A glutamine projects from a helix at the heart of this site, with small alanines and a glutamate farther along the helix and two loops nearby. It belongs to the bacterial UPF0235 protein A2511_10715, against which a nanobody was varied step by step. All structures and binding effects described here came from computation, and none was measured.

Target sequence: MDCLHLEKDGSITILIYVQPRSSKTAIQGFHAGALKLCTTAPPVDGKANTAITQFIAKFFGIPKSGVTLKKGDQSRHKSFSLKGLTLDQAQAALAEI

Starting nanobody: QVQLQESGGGLVQAGGSLRLSCAASGSITQERFTGWYRQAPGKQREFVAISRVERDVSAGSVKGRFTISRDNAKNTVYLQMNSLEPEDTAVYYCNVKDFLMMYWGQGTQVTVSA

This is the structural model for those sequences.
Amino acid sequence: MDCLHLEKDGSITILIYVQPRSSKTAIQGFHAGALKLCTTAPPVDGKANTAITQFIAKFFGIPKSGVTLKKGDQSRHKSFSLKGLTLDQAQAALAEI
Amino acid sequence: QVQLQESGGGLVQAGGSLRLSCAASGSITQERFTGWYRQAPGKQREFVAISRVERDVSAGSVKGRFTISRDNAKNTVYLQMNSLEPEDTAVYYCNVKDFLMMYWGQGTQVTVSA
């Protein structure tokens, strides 16, 4: 899965491409090796990062504290760190899309 | 407080079949990852099969031979192993992820003789 990367410390990095100005936060497929996620807020808004964090935590079944923004605070191209699941579990969740 | 109990392991001749069971005791909330991993002597533990909700994923090396299934009413997950080969010999571990907690069983030995 192009959007998932296992790190040396056992955490998983997920690449997100944000499509803003949607009616809700939802997965919209894949974009250039990233998970395409629509949001209601602009990607430069902290509310967008919070909404994405909550969505990711729920989708993978991990606590919000296990989801941390790594890069792209004010960019459509964001990466998040995931803790509390294995790469196999993350891949299985994405296979449901 | 979840306890996992594997069963169904044993000795079988090549080409044979076994069905492993993993019964979960205690409370498990919904929509958890459940799966099987195995560890052969001198090797690292490896992925075999995993299920979440109604979606299943299997490792390429066992694709078409092993099938994972679930009985949510009984909190039990199964691994049906067909066309067994000596290289399938390993300790098989059940794994359950229930939100904050990840649980492992103690393992069940599967030995496939030539």

Numbering runs sequentially along each chain, without an antibody scheme. Swaps are always in the nanobody, and target residues are identified as such.

Step 1 combined F33R, R52S and F99Y. In CDR1, F33 had rested on target Q89 and A93. In CDR2, R52 had hydrogen-bonded to the target's F59 backbone and formed a salt bridge with its E96. In CDR3, F99 had covered the target loop G61 to P63. The variant underperformed in silico and was dropped. It had no reliable pose, perhaps because serine cannot replace arginine's reach or charge.

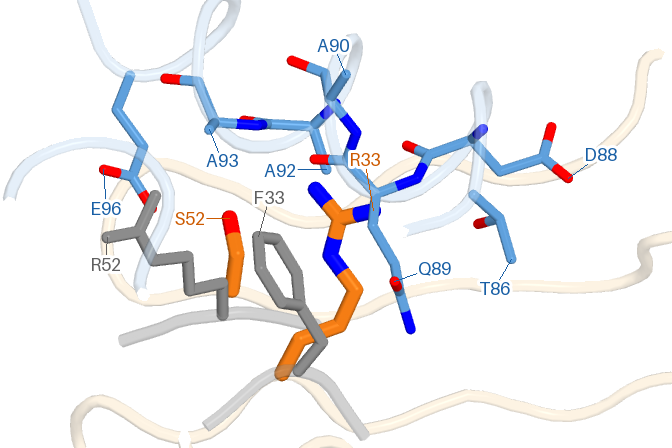
F33R and R52S laid onto the earlier pose near target Q89, A93 and E96, with old side chains gray, new ones orange and target residues blue. These views use one predicted model apiece and draw its polar contacts as dashes; a bond that most other predictions lack is treated as absent in the text.

Step 2 repeated F33R and F99Y with N95G, replacing a CDR3 asparagine that hydrogen-bonded to target Q89. Predicted binding was weaker, so the starting design stayed. The pose was again uncertain. Glycine lacks a bonding side chain, and arginine may be unsuited to packing beside an alanine.

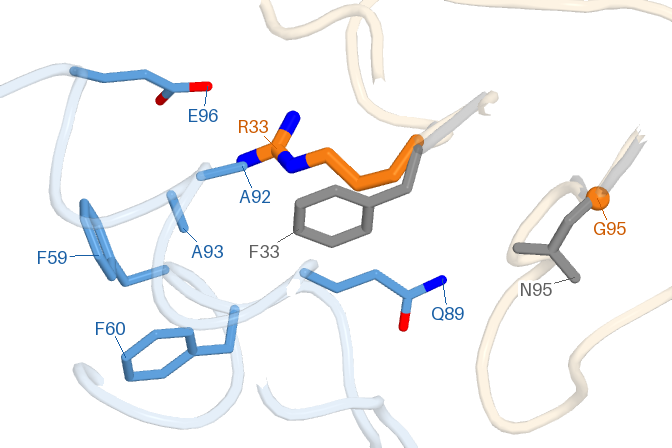
F33R and N95G laid onto the earlier pose near target Q89, A92 and A93.

Step 3 made E31D in CDR1 and S58Y in CDR2, where neither residue had steadily touched the target. Predicted affinity increased, and both swaps were kept. The new residues made no steady contact either, leaving the gain unexplained.

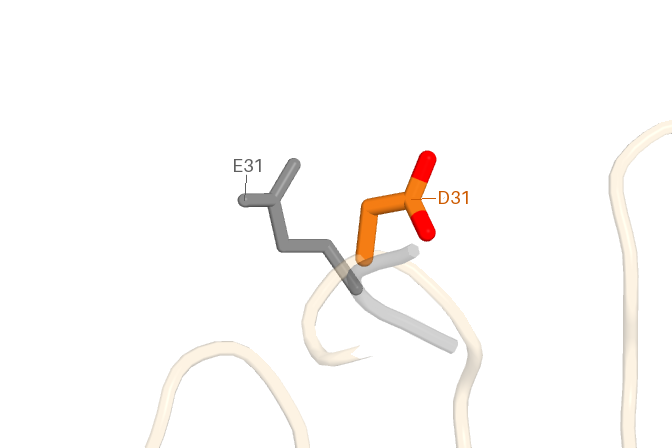
E31D, with no target residue close enough to be drawn.

Step 4 paired V53F with R55N in CDR2. V53 had grazed target E96, while R55 had lain against it and hydrogen-bonded to the target's A95 backbone. The pair outperformed the best design so far in silico and was carried forward. F53 still only grazed that glutamate, and N55 leaned on it without the backbone bond, so the contacts offer no clear reason.

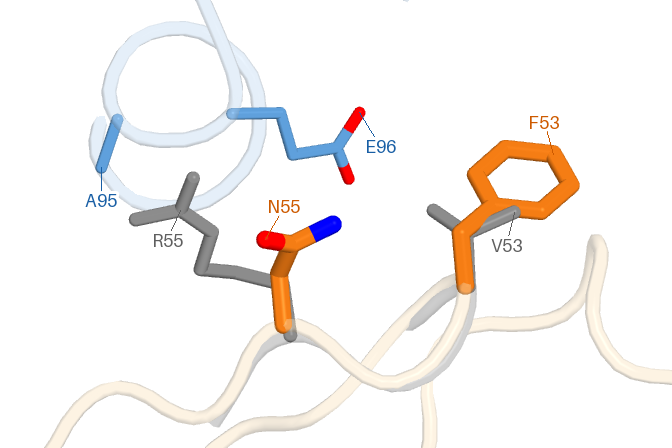
R55N and V53F beside target A95 and E96.

Step 5 brought R32S, N55R and M102N. R32 had no steady partner, N55 touched target E96, and M102 in CDR3 lay on target L85 and T86. This design was predicted to bind more tightly and became the best so far. R55 regained its bond to the target's A95 backbone, and N102 hydrogen-bonded to target Q89, while S32 stayed out of contact. The added bonds plausibly outweighed one that K97 lost to the target's G84 backbone.

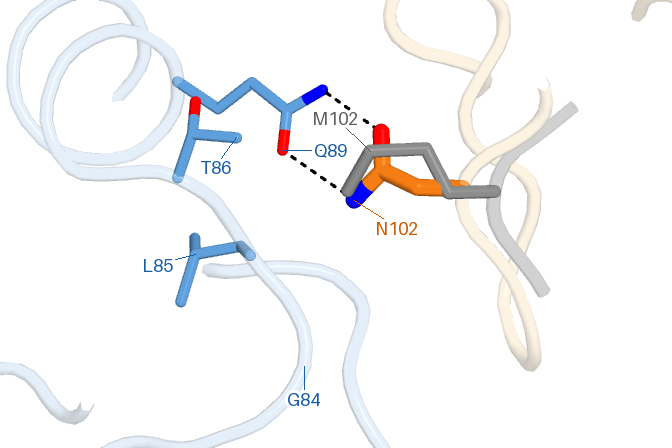
M102N beside target G84, L85, T86 and Q89.

Step 6 altered CDR3 with K97I, D98S and F99P. K97 had hydrogen-bonded to the target's G61 backbone and packed against its L85 and Q89. D98 had brushed target G61, and F99 had covered target I62 and P63. Predicted affinity fell sharply, and the swaps were discarded. No dependable pose emerged. Proline restricts the backbone and may have distorted the loop.

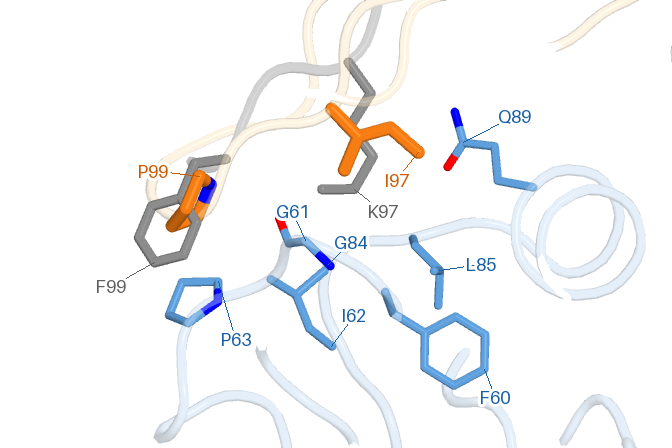
K97I and F99P near target G61, I62, P63, L85 and Q89.

Step 7 introduced F53N, L100V and N102E. F53 by then rested on target E96, L100 skimmed target P63, and N102 bonded to target Q89. The variant underperformed badly in silico and was set aside. N53 and E102 hydrogen-bonded to those same partners, and K97 regained its bond to target G84. However, V100 lost contact and N95 released target Q89. Apparently the new bonds could not repay the lost packing and asparagine bond.

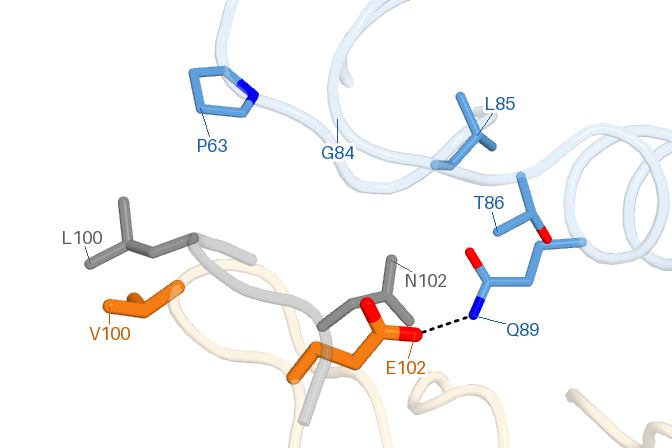
N102E and L100V near target P63, T86 and Q89.

Step 8 tried R52N and F53A, replacing both residues that met target E96 at these positions, one of which also bonded to the target's F59 backbone. Predicted binding was much weaker, and neither swap was retained. The complex could not be modelled with confidence, plausibly because short, neutral side chains left the glutamate without its salt bridge or cover.

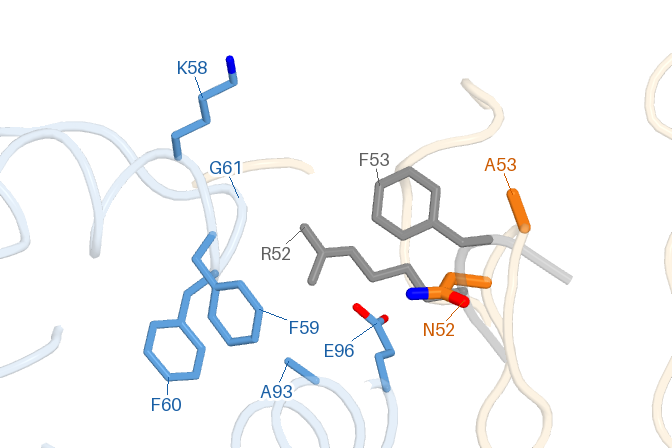
R52N and F53A laid onto the earlier pose near target F59 and E96.

Step 9 combined F33M, K97L and D98N. F33 had lain on target Q89 and A93, K97 had contacted target G61, L85 and Q89, and D98 had brushed target G61. Predicted affinity rose, making this the best design so far. M33 additionally reached target A92, L97 nestled against target I62, L85 and Q89, and N98 touched only lightly. F99 shifted onto target K58 and G61, and N102 added a bond to the target's G84 backbone, though V57 left target A92. Leucine probably suits these hydrophobic neighbours better than charged lysine, but no swap was tested alone.

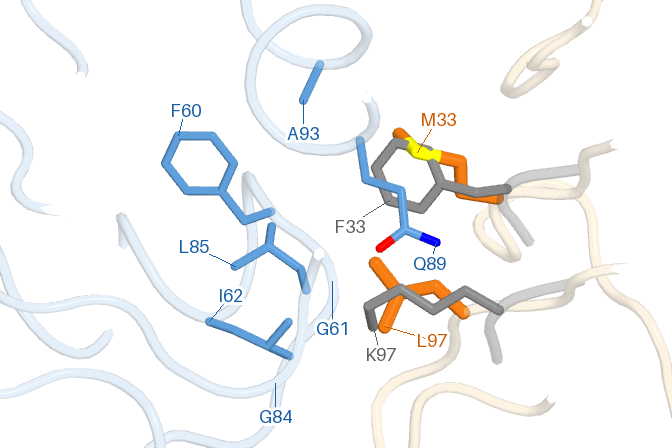
K97L and F33M among target I62, L85, Q89 and A93.

Step 10 made M33Q, L97I and F99P. M33 had covered target Q89, A92 and A93, L97 had met target I62, L85 and Q89, and F99 had lain on target K58 and G61. The result was predicted to bind far more weakly and was dropped. The nanobody docked elsewhere, with Q33 bonding to the backbone of target L4 and L6, I97 touching target H5, and P99 free. This suggests that the original fit had been disrupted.

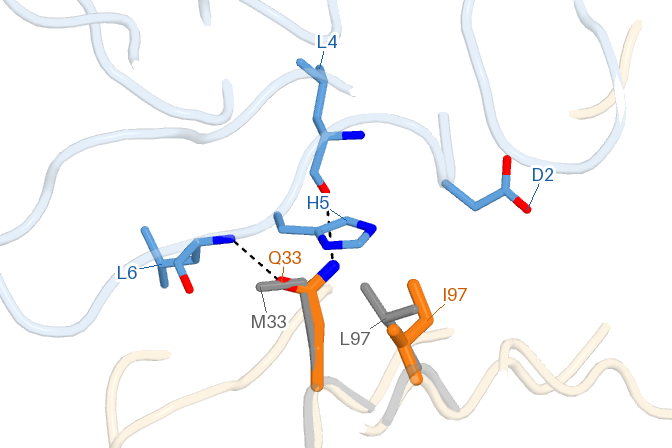
M33Q and L97I near target L4, H5 and L6, with the old binder laid onto the new pose.

Step 11 joined E54F, at a CDR2 position without steady contact, to L97I, at the position facing target I62, L85 and Q89. Predicted affinity decreased steeply, so the step 9 design stayed. No trustworthy pose was found. Isoleucine branches closer to the backbone than leucine and may fit poorly here, although E54F could also be responsible.

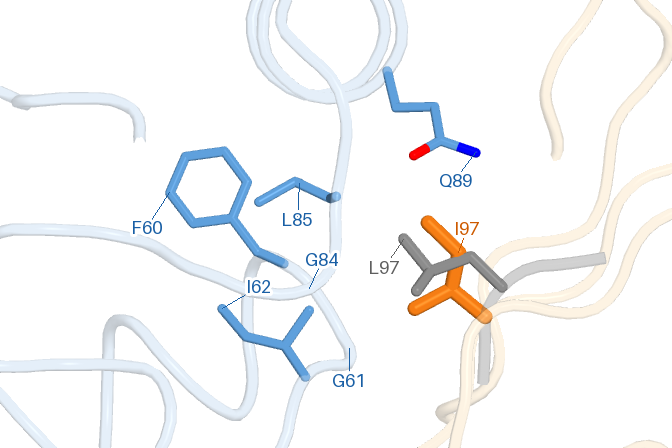
L97I near target I62, L85 and Q89.

Step 12 combined F53A, which removed the ring resting on target E96, with L97I and F99P, at the positions facing the target's two loops. It underperformed by a wide margin in silico and was rejected. In a shifted pose, A53 lost contact, I97 met only target G61 and Q89, and P99 skimmed its loop. Framework R45 gained a salt bridge with target D88, but M33 left target Q89 and A92. Lost packing probably dominated.

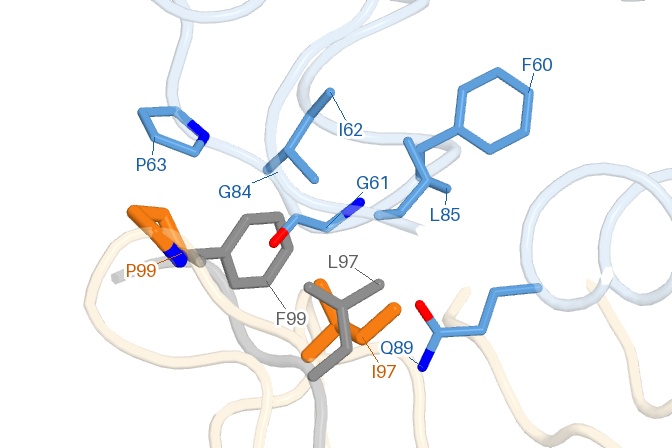
L97I and F99P near target G61, I62, P63 and Q89.

Step 13 paired R52M, at the link to target F59 and E96, with L97T, at the contact with target I62, L85 and Q89. Predicted binding was far weaker, and both were discarded. The pose was unresolved. Methionine is long but uncharged, and threonine is small and polar, so either could have undermined the fit.

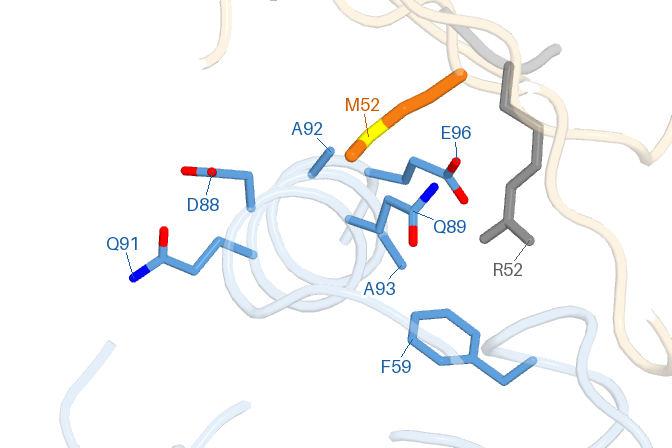
R52M laid onto the earlier pose near target F59 and E96.

Step 14 tested R55F and F99L. R55 had bonded to target A95 and lain along target E96, while F99 had covered target K58 and G61. Predicted affinity dropped greatly, leaving the best design so far unchanged. F55 made no steady contact, L99 touched only target I62, and F53, N102 and W104 each lost a contact. The interface seems to have loosened at both ends.

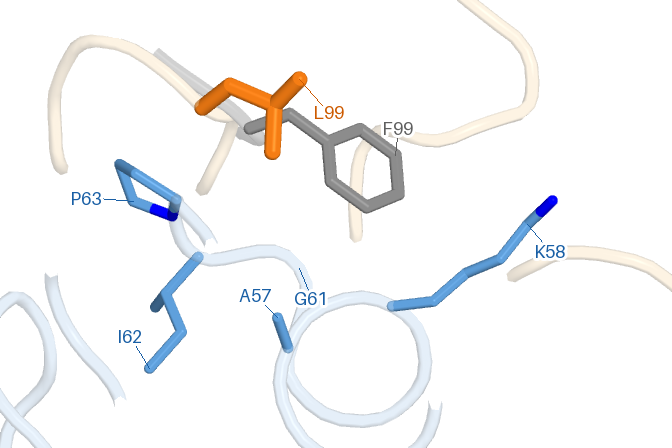
F99L near target K58, G61 and I62.

Step 15 tried N95Q, at the bond to target Q89, with F99L, again replacing the ring on target K58 and G61. The variant was predicted to bind much more weakly and was not kept. Q95 preserved the bond, and L99 touched target G61 and I62, even bonding backbone to backbone with the glycine. Yet M33, F53 and R55 all lost contacts with the helix, suggesting that the nanobody sat less snugly.

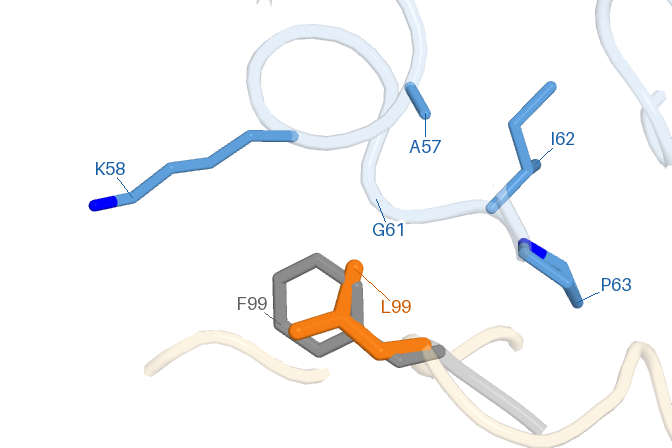
F99L beside target G61, I62 and P63.

Step 16 made M33F, I50L and N95H. M33 had covered target Q89, A92 and A93, I50 in CDR2 had met target D88, Q89 and A92, and N95 had bonded to target Q89. It fell far short in silico and was discarded. L50 and H95 kept the same partners, but F33 touched only the glutamine, which L97 and N102 both released. Two rings may have crowded it.

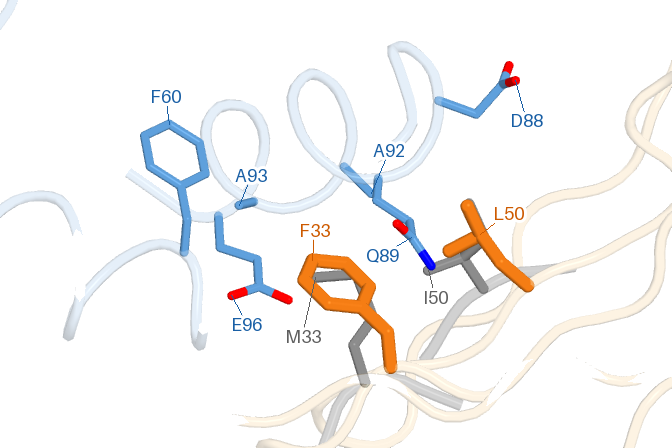
M33F and I50L near target D88, Q89, A92 and A93.

The step 9 design was the best overall, with a confidently modelled interface and far stronger predicted binding than the start. It carried E31D, R32S, F33M, V53F, S58Y, K97L, D98N and M102N.

Final nanobody: QVQLQESGGGLVQAGGSLRLSCAASGSITQDSMTGWYRQAPGKQREFVAISRFERDVYAGSVKGRFTISRDNAKNTVYLQMNSLEPEDTAVYYCNVLNFLMNYWGQGTQVTVSA

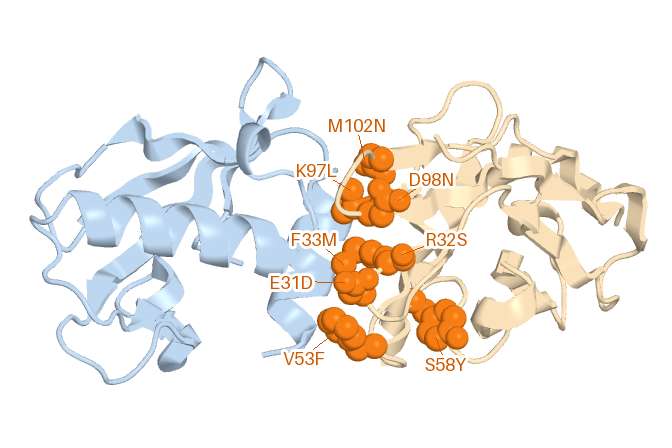
The final complex, with the target pale blue, the nanobody pale orange and side chains that differ from the start as orange spheres.

The predictions favored surrounding target Q89 with compact hydrogen-bonding side chains, N95 and N102, and nonpolar packing from M33, I50 and L97. At target E96 they favored positively charged R52, supported by the F53 ring and by R55 reaching the target's A95 backbone. Aromatic F99 covered target K58 and G61, while framework Y37, F47 and W104 met target T86 and D88.

Because swaps always came in groups, the cautions are inferences. The predictions argued against removing arginine at nanobody position 52, putting isoleucine or threonine at 97, enlarging or removing the side chain at 95, placing arginine or glutamine at 33, and giving up phenylalanine at 53 or 99. They favored close packing around well-placed hydrogen bonds over new bonds gained at its expense.